# Reshaping a nanobody against a winged helix-turn-helix protein

The target is a winged helix-turn-helix domain-containing protein from Bacillota, possibly a single domain of it: MNQSFSLGDLYIDYDKRIVTVVGKAVHLTPIEYRIIVLLSLNAGTVLTHEFLCRELWGPYAGKSKALRVNVANLRRKIEKNTADPQYILTEMGVGYRMLEEI

The starting binder is a 126-residue nanobody: EVQLLESGGGLVQAGDSLRLSCAASGRTSSIKGMGWFRQAPGKEREFVAAIILGLDTTYYADSVKGRFTISRDNAKNTVYLQMNSLKPEDTAIYYCAAARGGLAGRYPLPDEYDYWGQGTQVTVSS

The predicted pose of the binder on its target:
Amino acid sequence: MNQSFSLGDLYIDYDKRIVTVVGKAVHLTPIEYRIIVLLSLNAGTVLTHEFLCRELWGPYAGKSKALRVNVANLRRKIEKNTADPQYILTEMGVGYRMLEEI
Amino acid sequence: EVQLLESGGGLVQAGDSLRLSCAASGRTSSIKGMGWFRQAPGKEREFVAAIILGLDTTYYADSVKGRFTISRDNAKNTVYLQMNSLKPEDTAIYYCAAARGGLAGRYPLPDEYDYWGQGTQVTVSS
Repeated sequence: MNQSFSLGDLYIDYDKRIVTVVGKAVHLTPIEYRIIVLLSLNAGTVLTHEFLCRELWGPYAGKSKALRVNVANLRRKIEKNTADPQYILTEMGVGYRMLEEI
Repeated sequence: EVQLLESGGGLVQAGDSLRLSCAASGRTSSIKGMGWFRQAPGKEREFVAAIILGLDTTYYADSVKGRFTISRDNAKNTVYLQMNSLKPEDTAIYYCAAARGGLAGRYPLPDEYDYWGQGTQVTVSS
């Protein structure tokens, strides 16, 4: 069964919960890790703000600002240039999407 | 390709337990989620349970919540459905299904699953 994800220099071992970029381990908070896993498992599909917030904080979570901050923090750790992201794209007004290929 | 083989079905009495197994073989590294569906005679196939690999998040139909548990073993090529407190209305053919694509909250939808087993019969007598 699927135990890993690779896209460019990004690698995720779902079993060990390890994320590397250019072969170097990247420390992610629990929320950041859940975001990258949700996005990578659904690469190519836009995950809405509402869906992500529900998965991260439950059906009564109302804090969409927390999502944007956590995605920004995640991008700073995995993107070469956060102004021109290569892995996690913002779909304006909708949510976020991980690319399937670079 | 991926092949799924269910086992563990049978005839039991109401209140009994059964454990279904689904062994996956072939190109299993591509599977991102697995689920169980069931179909009673004359009815549409219905969602029972799903497990999303990577996070090990589980989901259940309301009708089985609290009674059924989906899990996977450490080998990660087998998924189980532990069915406790079985009722006559649980009688159905149970199918294992696997998805290569992300399910993104669409885990109850059969069309989101790429591979299907042949099914195993579960019959619960009163």

The site has two main parts. One is the target's N-terminal tail, where the binder's CDR1 loop forms hydrogen bonds. The other is a helix carrying target R34, V37, L38, L41 and N42, with CDR2 against its hydrophobic side chains and CDR3 bonded to its end. Target E55 lies on a neighboring helix.

All structures and binding outcomes here are computed, and none has been checked by experiment. Each step applies swaps to the working design, the best one so far. Swaps always name binder residues, numbered sequentially rather than by an antibody scheme.

## Step 1: I31N+A104E

The binder bearing I31N+A104E is predicted to stick far worse than the starting design. Binder I31 and A104 had bonded through their backbones to target N2 and N42, and the variant has no reliable pose. Both swaps replace nonpolar side chains with polar ones, but their effects can't be separated.

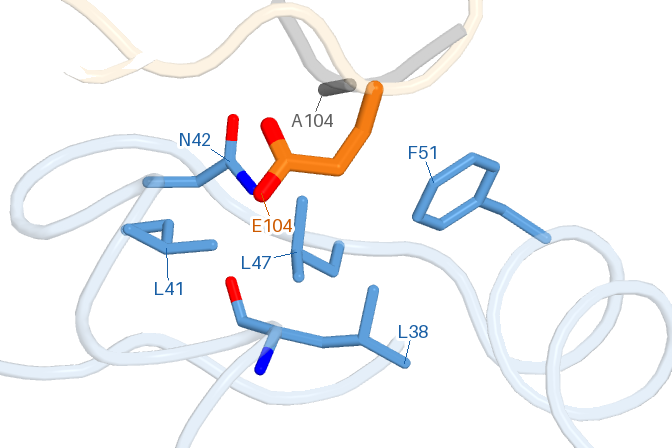
A104E overlaid on the earlier pose near target L38, N42 and F51, with the old side chain gray, the new one orange and the target blue. These views use one predicted model apiece and draw its polar contacts as dashes; the text counts only contacts that most of the models share.

## Step 2: G102H

G102H is expected to weaken binding sharply. Binder G102 makes a backbone-to-backbone hydrogen bond with target L41, and with histidine no convincing complex forms. Glycine has no side chain, so it may allow a close approach that a ring obstructs.

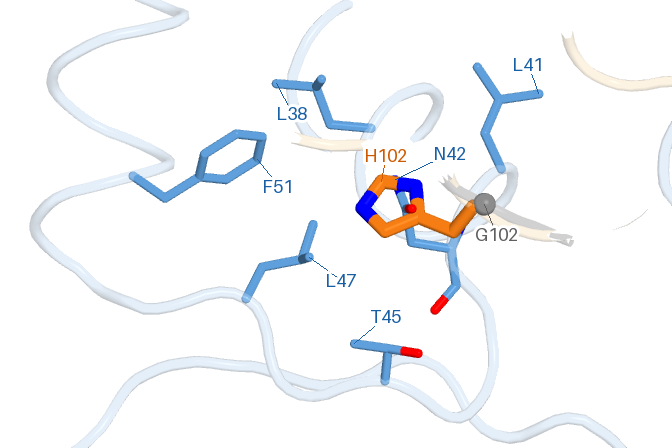
G102H overlaid on the earlier pose near target L38, L41 and N42.

## Step 3: Y59E

Against the working design, Y59E is predicted to be far weaker. The tyrosine hydrogen-bonds to target E55, while the variant lacks a dependable pose. Glutamate probably fails as a donor and brings one negative charge toward another.

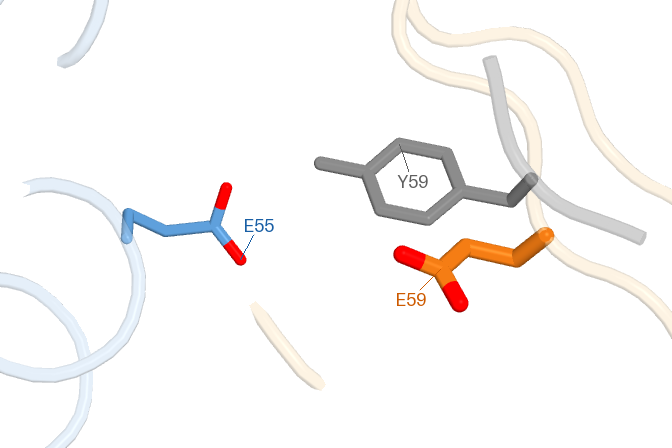
Y59E with target E55.

## Step 4: L53F+G54A+G101K+D111E

Following L53F+G54A+G101K+D111E, the modelled complex shows improved binding. Binder G54 only grazed the target, whereas A54 packs against target Y14 and L41, plausibly filling a small hydrophobic gap.

Elsewhere, F53 gives up leucine's packing on target M1 and just brushes Q3, and binder N77 loses its bond to M1. K101 skims target L41 as glycine did, and position 111 still has no steady contact. No swap can take sole credit, and all four carry forward.

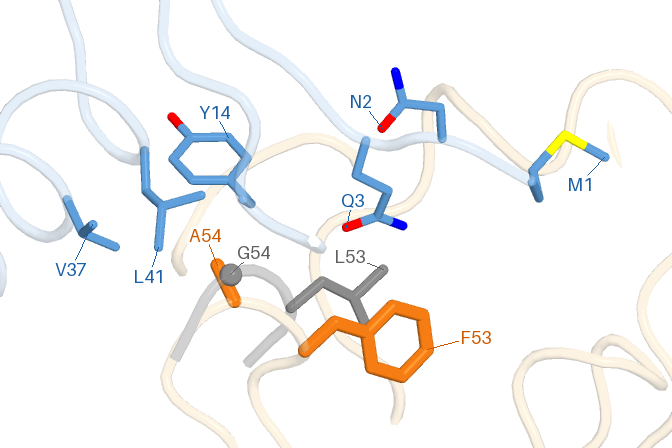
G54A and L53F among target M1, Q3, Y14 and L41.

## Step 5: S29A+I31T+K32H+A104I

The binder bearing S29A+I31T+K32H+A104I is predicted to hold on far less well. Binder S29 had skimmed the tail, I31 bonded to target Q3, K32 packed on L41 and A104 bonded to N42. With two loops altered and no trustworthy pose, the cause stays open.

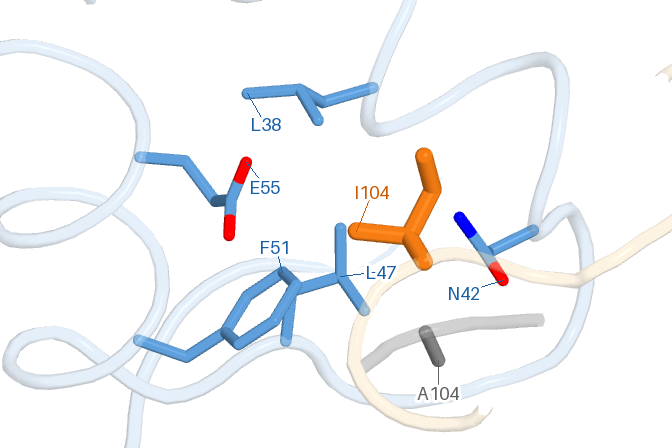
A104I near target L38, N42, L47 and F51.

## Step 6: G102I

G102I is expected to weaken binding greatly. The glycine's bond to target L41 gives way to an uncertain pose. Isoleucine might seem a match for nearby leucines, but its branched side chain probably needs more room than this spot offers.

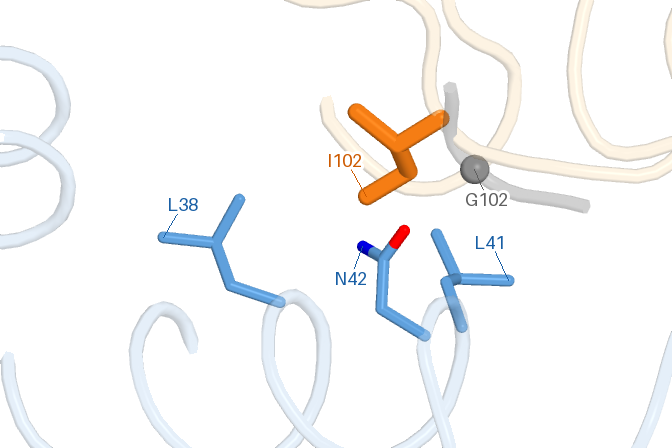
G102I beside target L38, L41 and N42.

## Step 7: S29R+I31Q+K32N+A54I

Compared with the working design, S29R+I31Q+K32N+A54I comes out far weaker in prediction, with no settled pose. Three swaps rework CDR1, and the fourth enlarges the alanine nestled against target Y14 and L41. Crowding there is one possible explanation.

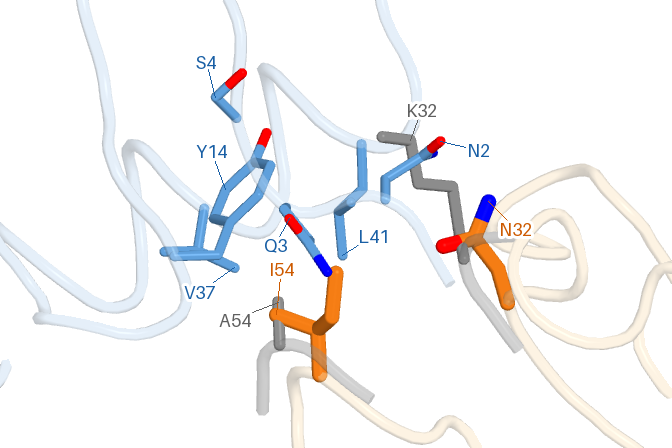
A54I and K32N near target N2, Y14 and L41.

## Step 8: F53W

Following F53W, the computed complex shows better binding. Phenylalanine hardly reached target Q3, but tryptophan packs on M1. Binder T28 and S29 gain backbone bonds to target M1 and N2, and I31 packs on M1, although L103 loses its bond to N42. The broader ring may give the tail a surface to settle against. W53 joins the working design.

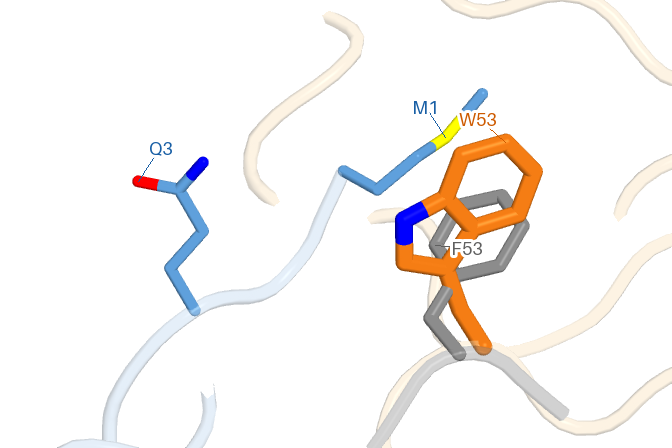
F53W with target M1 and Q3.

## Step 9: L55D+G102L

The binder bearing L55D+G102L is predicted to stick far worse, and its placement is unclear. Binder L55 had packed on target V37, L38 and L41, a greasy patch ill suited to aspartate. But replacing G102, which bonds to L41, could explain the loss alone.

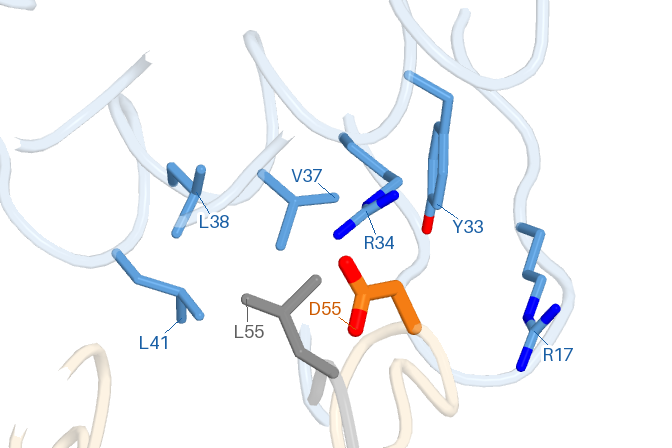
L55D near target R34, V37, L38 and L41.

## Step 10: S29E+I52V+L55I+L103W

S29E+I52V+L55I+L103W is expected to reduce binding severely. Binder S29 had bonded to target N2 and L55 covered the hydrophobic patch, while I52 and L103 made only glancing contacts. No reliable pose remains to show whether the new charge, altered branching or added bulk matters most.

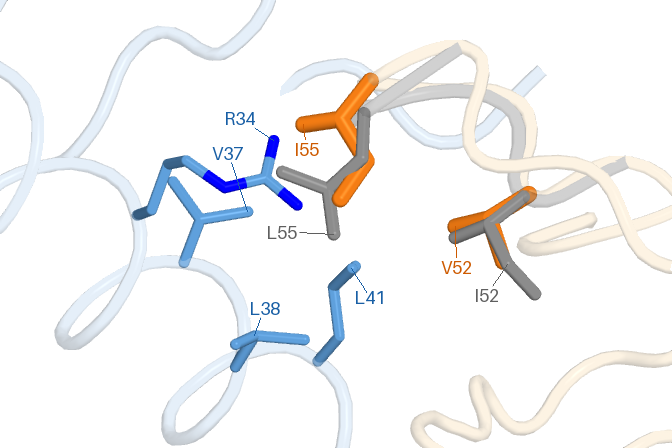
L55I and I52V overlaid on the earlier pose near target V37, L38 and L41.

## Step 11: T28Y+L103Q

Set against the working design, T28Y+L103Q is predicted to be much weaker, with no credible docking. Binder T28 had shared a backbone bond with target M1, and L103 lightly touched N42. Neither contact obviously relies on a side chain, so they leave the loss unexplained.

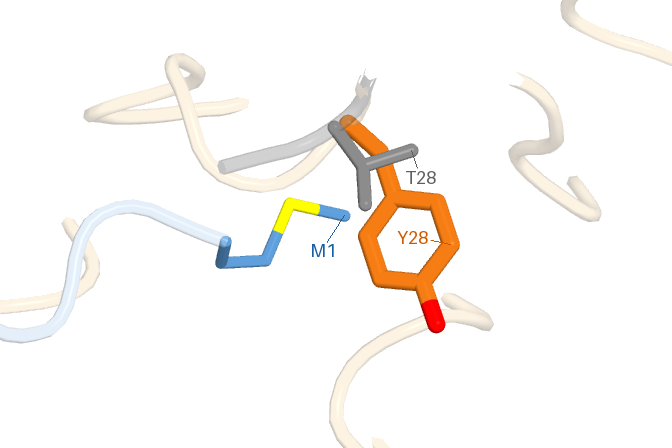
T28Y overlaid on the earlier pose beside target M1.

## Step 12: S29N+T57S+Y59W+L103A

Following S29N+T57S+Y59W+L103A, predicted binding is badly impaired and the pose is uncertain. Binder Y59 had both bonded to and packed on target E55, and tryptophan lacks its hydroxyl. That is only one candidate cause, since S29 had bonded to target N2, and T57 and L103 also grazed the target.

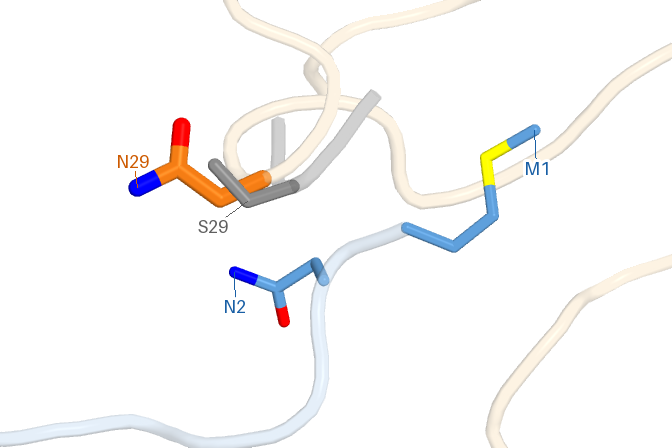
S29N with target M1 and N2.

## Step 13: S30I+K32D

The binder bearing S30I+K32D is predicted to stick worse. Binder I30 loses serine's light touch on target N2. D32 still packs on L41 and replaces lysine's packing on N2 with a hydrogen bond. The new bond may not repay the cost of pulling a carboxylate out of water.

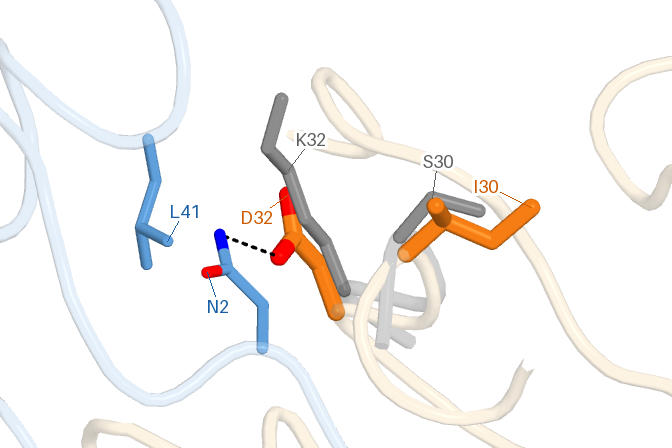
K32D and S30I near target N2 and L41.

## Step 14: G33A+P108Y

G33A+P108Y is expected to improve binding. Neither position has a steady target contact before or after, yet the interface shifts. Binder I31 bonds to target Q3, W53 packs on Q3, and G102 adds a bond to N42. Meanwhile, binder T28, S29 and I31 lose their backbone pairing with target M1 and N2.

The effect is presumably indirect, perhaps through loop shape, since losing a glycine and a proline changes how a backbone can bend. Both swaps are kept.

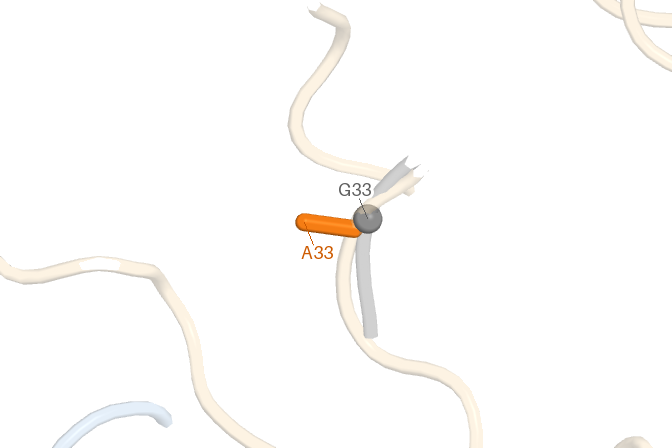
G33A, with no target residue close enough to draw.

## Step 15: L103N

Versus the working design, L103N is weaker in prediction. Asparagine keeps the backbone bond to target N42, but binder G102 loses its own. Binder I31 and W53 also release target Q3, as contacts move toward M1 and N2. Leucine may help position the loop.

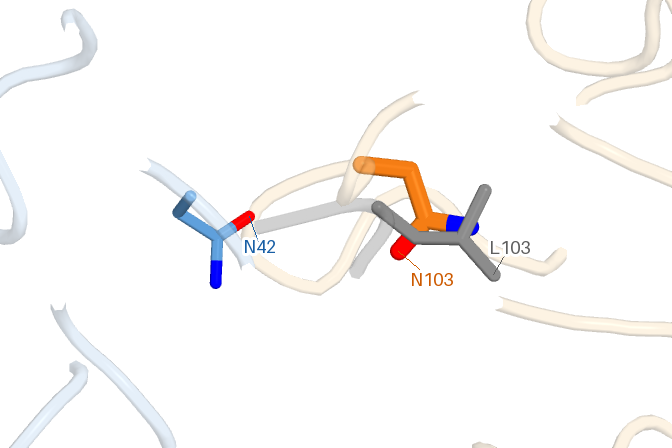
L103N with target N42.

## Step 16: A104G

Following A104G, the modelled complex shows greatly impaired binding. Glycine retains the backbone bond to target N42, but the G102 bond to N42 and the I31 and W53 contacts with Q3 disappear. CDR1 pairs with target M1 and N2 again. Alanine's methyl group may steady a loop that glycine leaves too flexible.

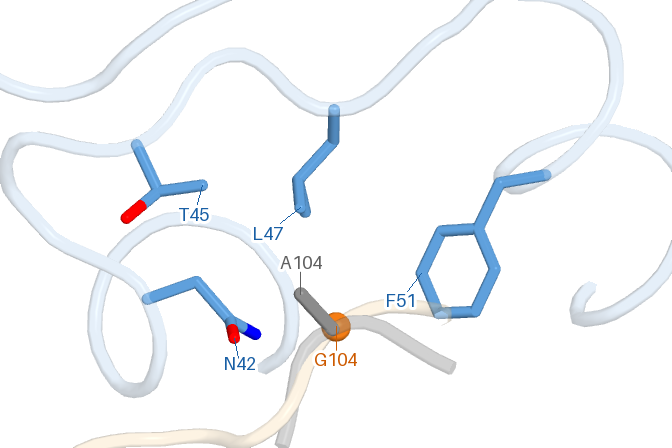
A104G near target N42, T45, L47 and F51.

## Step 17: K32R+A104V

The binder bearing K32R+A104V is predicted to stick far worse. R32 adds packing on target N2 to that on L41, while V104 packs on N42 and L47 in place of alanine's backbone bond. Binder L103 loses its N42 bond too, and I31 and W53 leave Q3. The extra packing may come at the expense of well-placed hydrogen bonds, though either swap could be responsible.

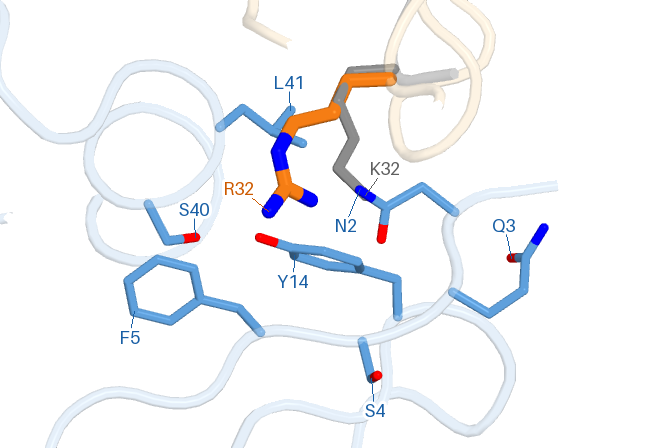
K32R near target N2, Y14 and L41.

## Step 18: G102F

G102F is expected to weaken binding drastically. The glycine now bonds to both target L41 and N42, and phenylalanine yields no dependable pose, again suggesting a lack of space.

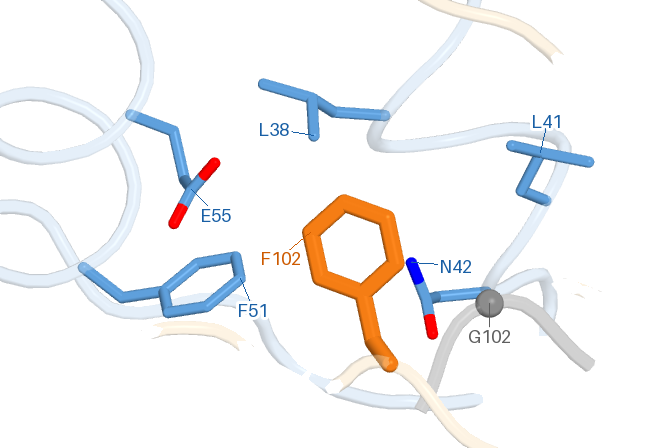
G102F near target L38, L41, N42 and F51.

## Step 19: G102R

Next to the working design, G102R is predicted to be far weaker. Those same two bonds give way to an unresolved pose. Even a flexible, charged side chain fares poorly, which points to size or backbone geometry as the constraint.

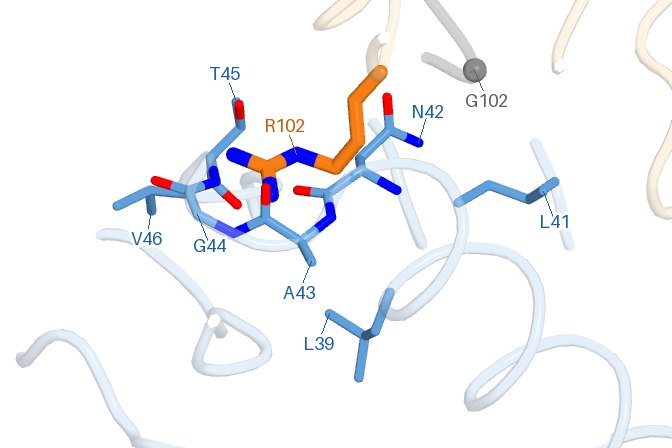
G102R overlaid on the earlier pose near target L41, N42 and A43.

## The final design

The best design comes from step 14 and carries G33A+L53W+G54A+G101K+P108Y+D111E: EVQLLESGGGLVQAGDSLRLSCAASGRTSSIKAMGWFRQAPGKEREFVAAIIWALDTTYYADSVKGRFTISRDNAKNTVYLQMNSLKPEDTAIYYCAAARKGLAGRYYLPEEYDYWGQGTQVTVSS

It is predicted to bind far better than the start, with moderate confidence in the interface. In its model, binder T28 also bonds to target Q3, and K101 bonds to the backbone of target A43 and forms a salt bridge with E100.

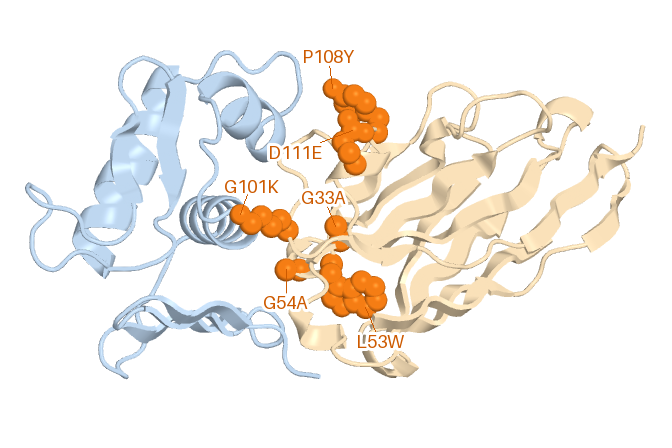
The final complex, with the target pale blue, the binder pale orange and the changed side chains as orange spheres.

## What this target wants

The predictions favor a close backbone fit between binder positions 102–104 and target L41 and N42. That means glycine at 102, where every replacement fares far worse, leucine over asparagine at 103, and alanine at 104.

They also favor tryptophan at 53 against the tail and a hydrogen-bond donor, tyrosine, at 59 facing target E55. The best model covers the hydrophobic surface with small A54 and greasy L55, rests K32 on target L41 and pairs K101 with target E100, though none of these is tested alone. A33 and Y108 seem to help indirectly as a pair.

The modelling argues against bulk at 102, glycine at 104 and an acid opposite target E55. It also cautions against trading the CDR3 backbone bonds for extra packing.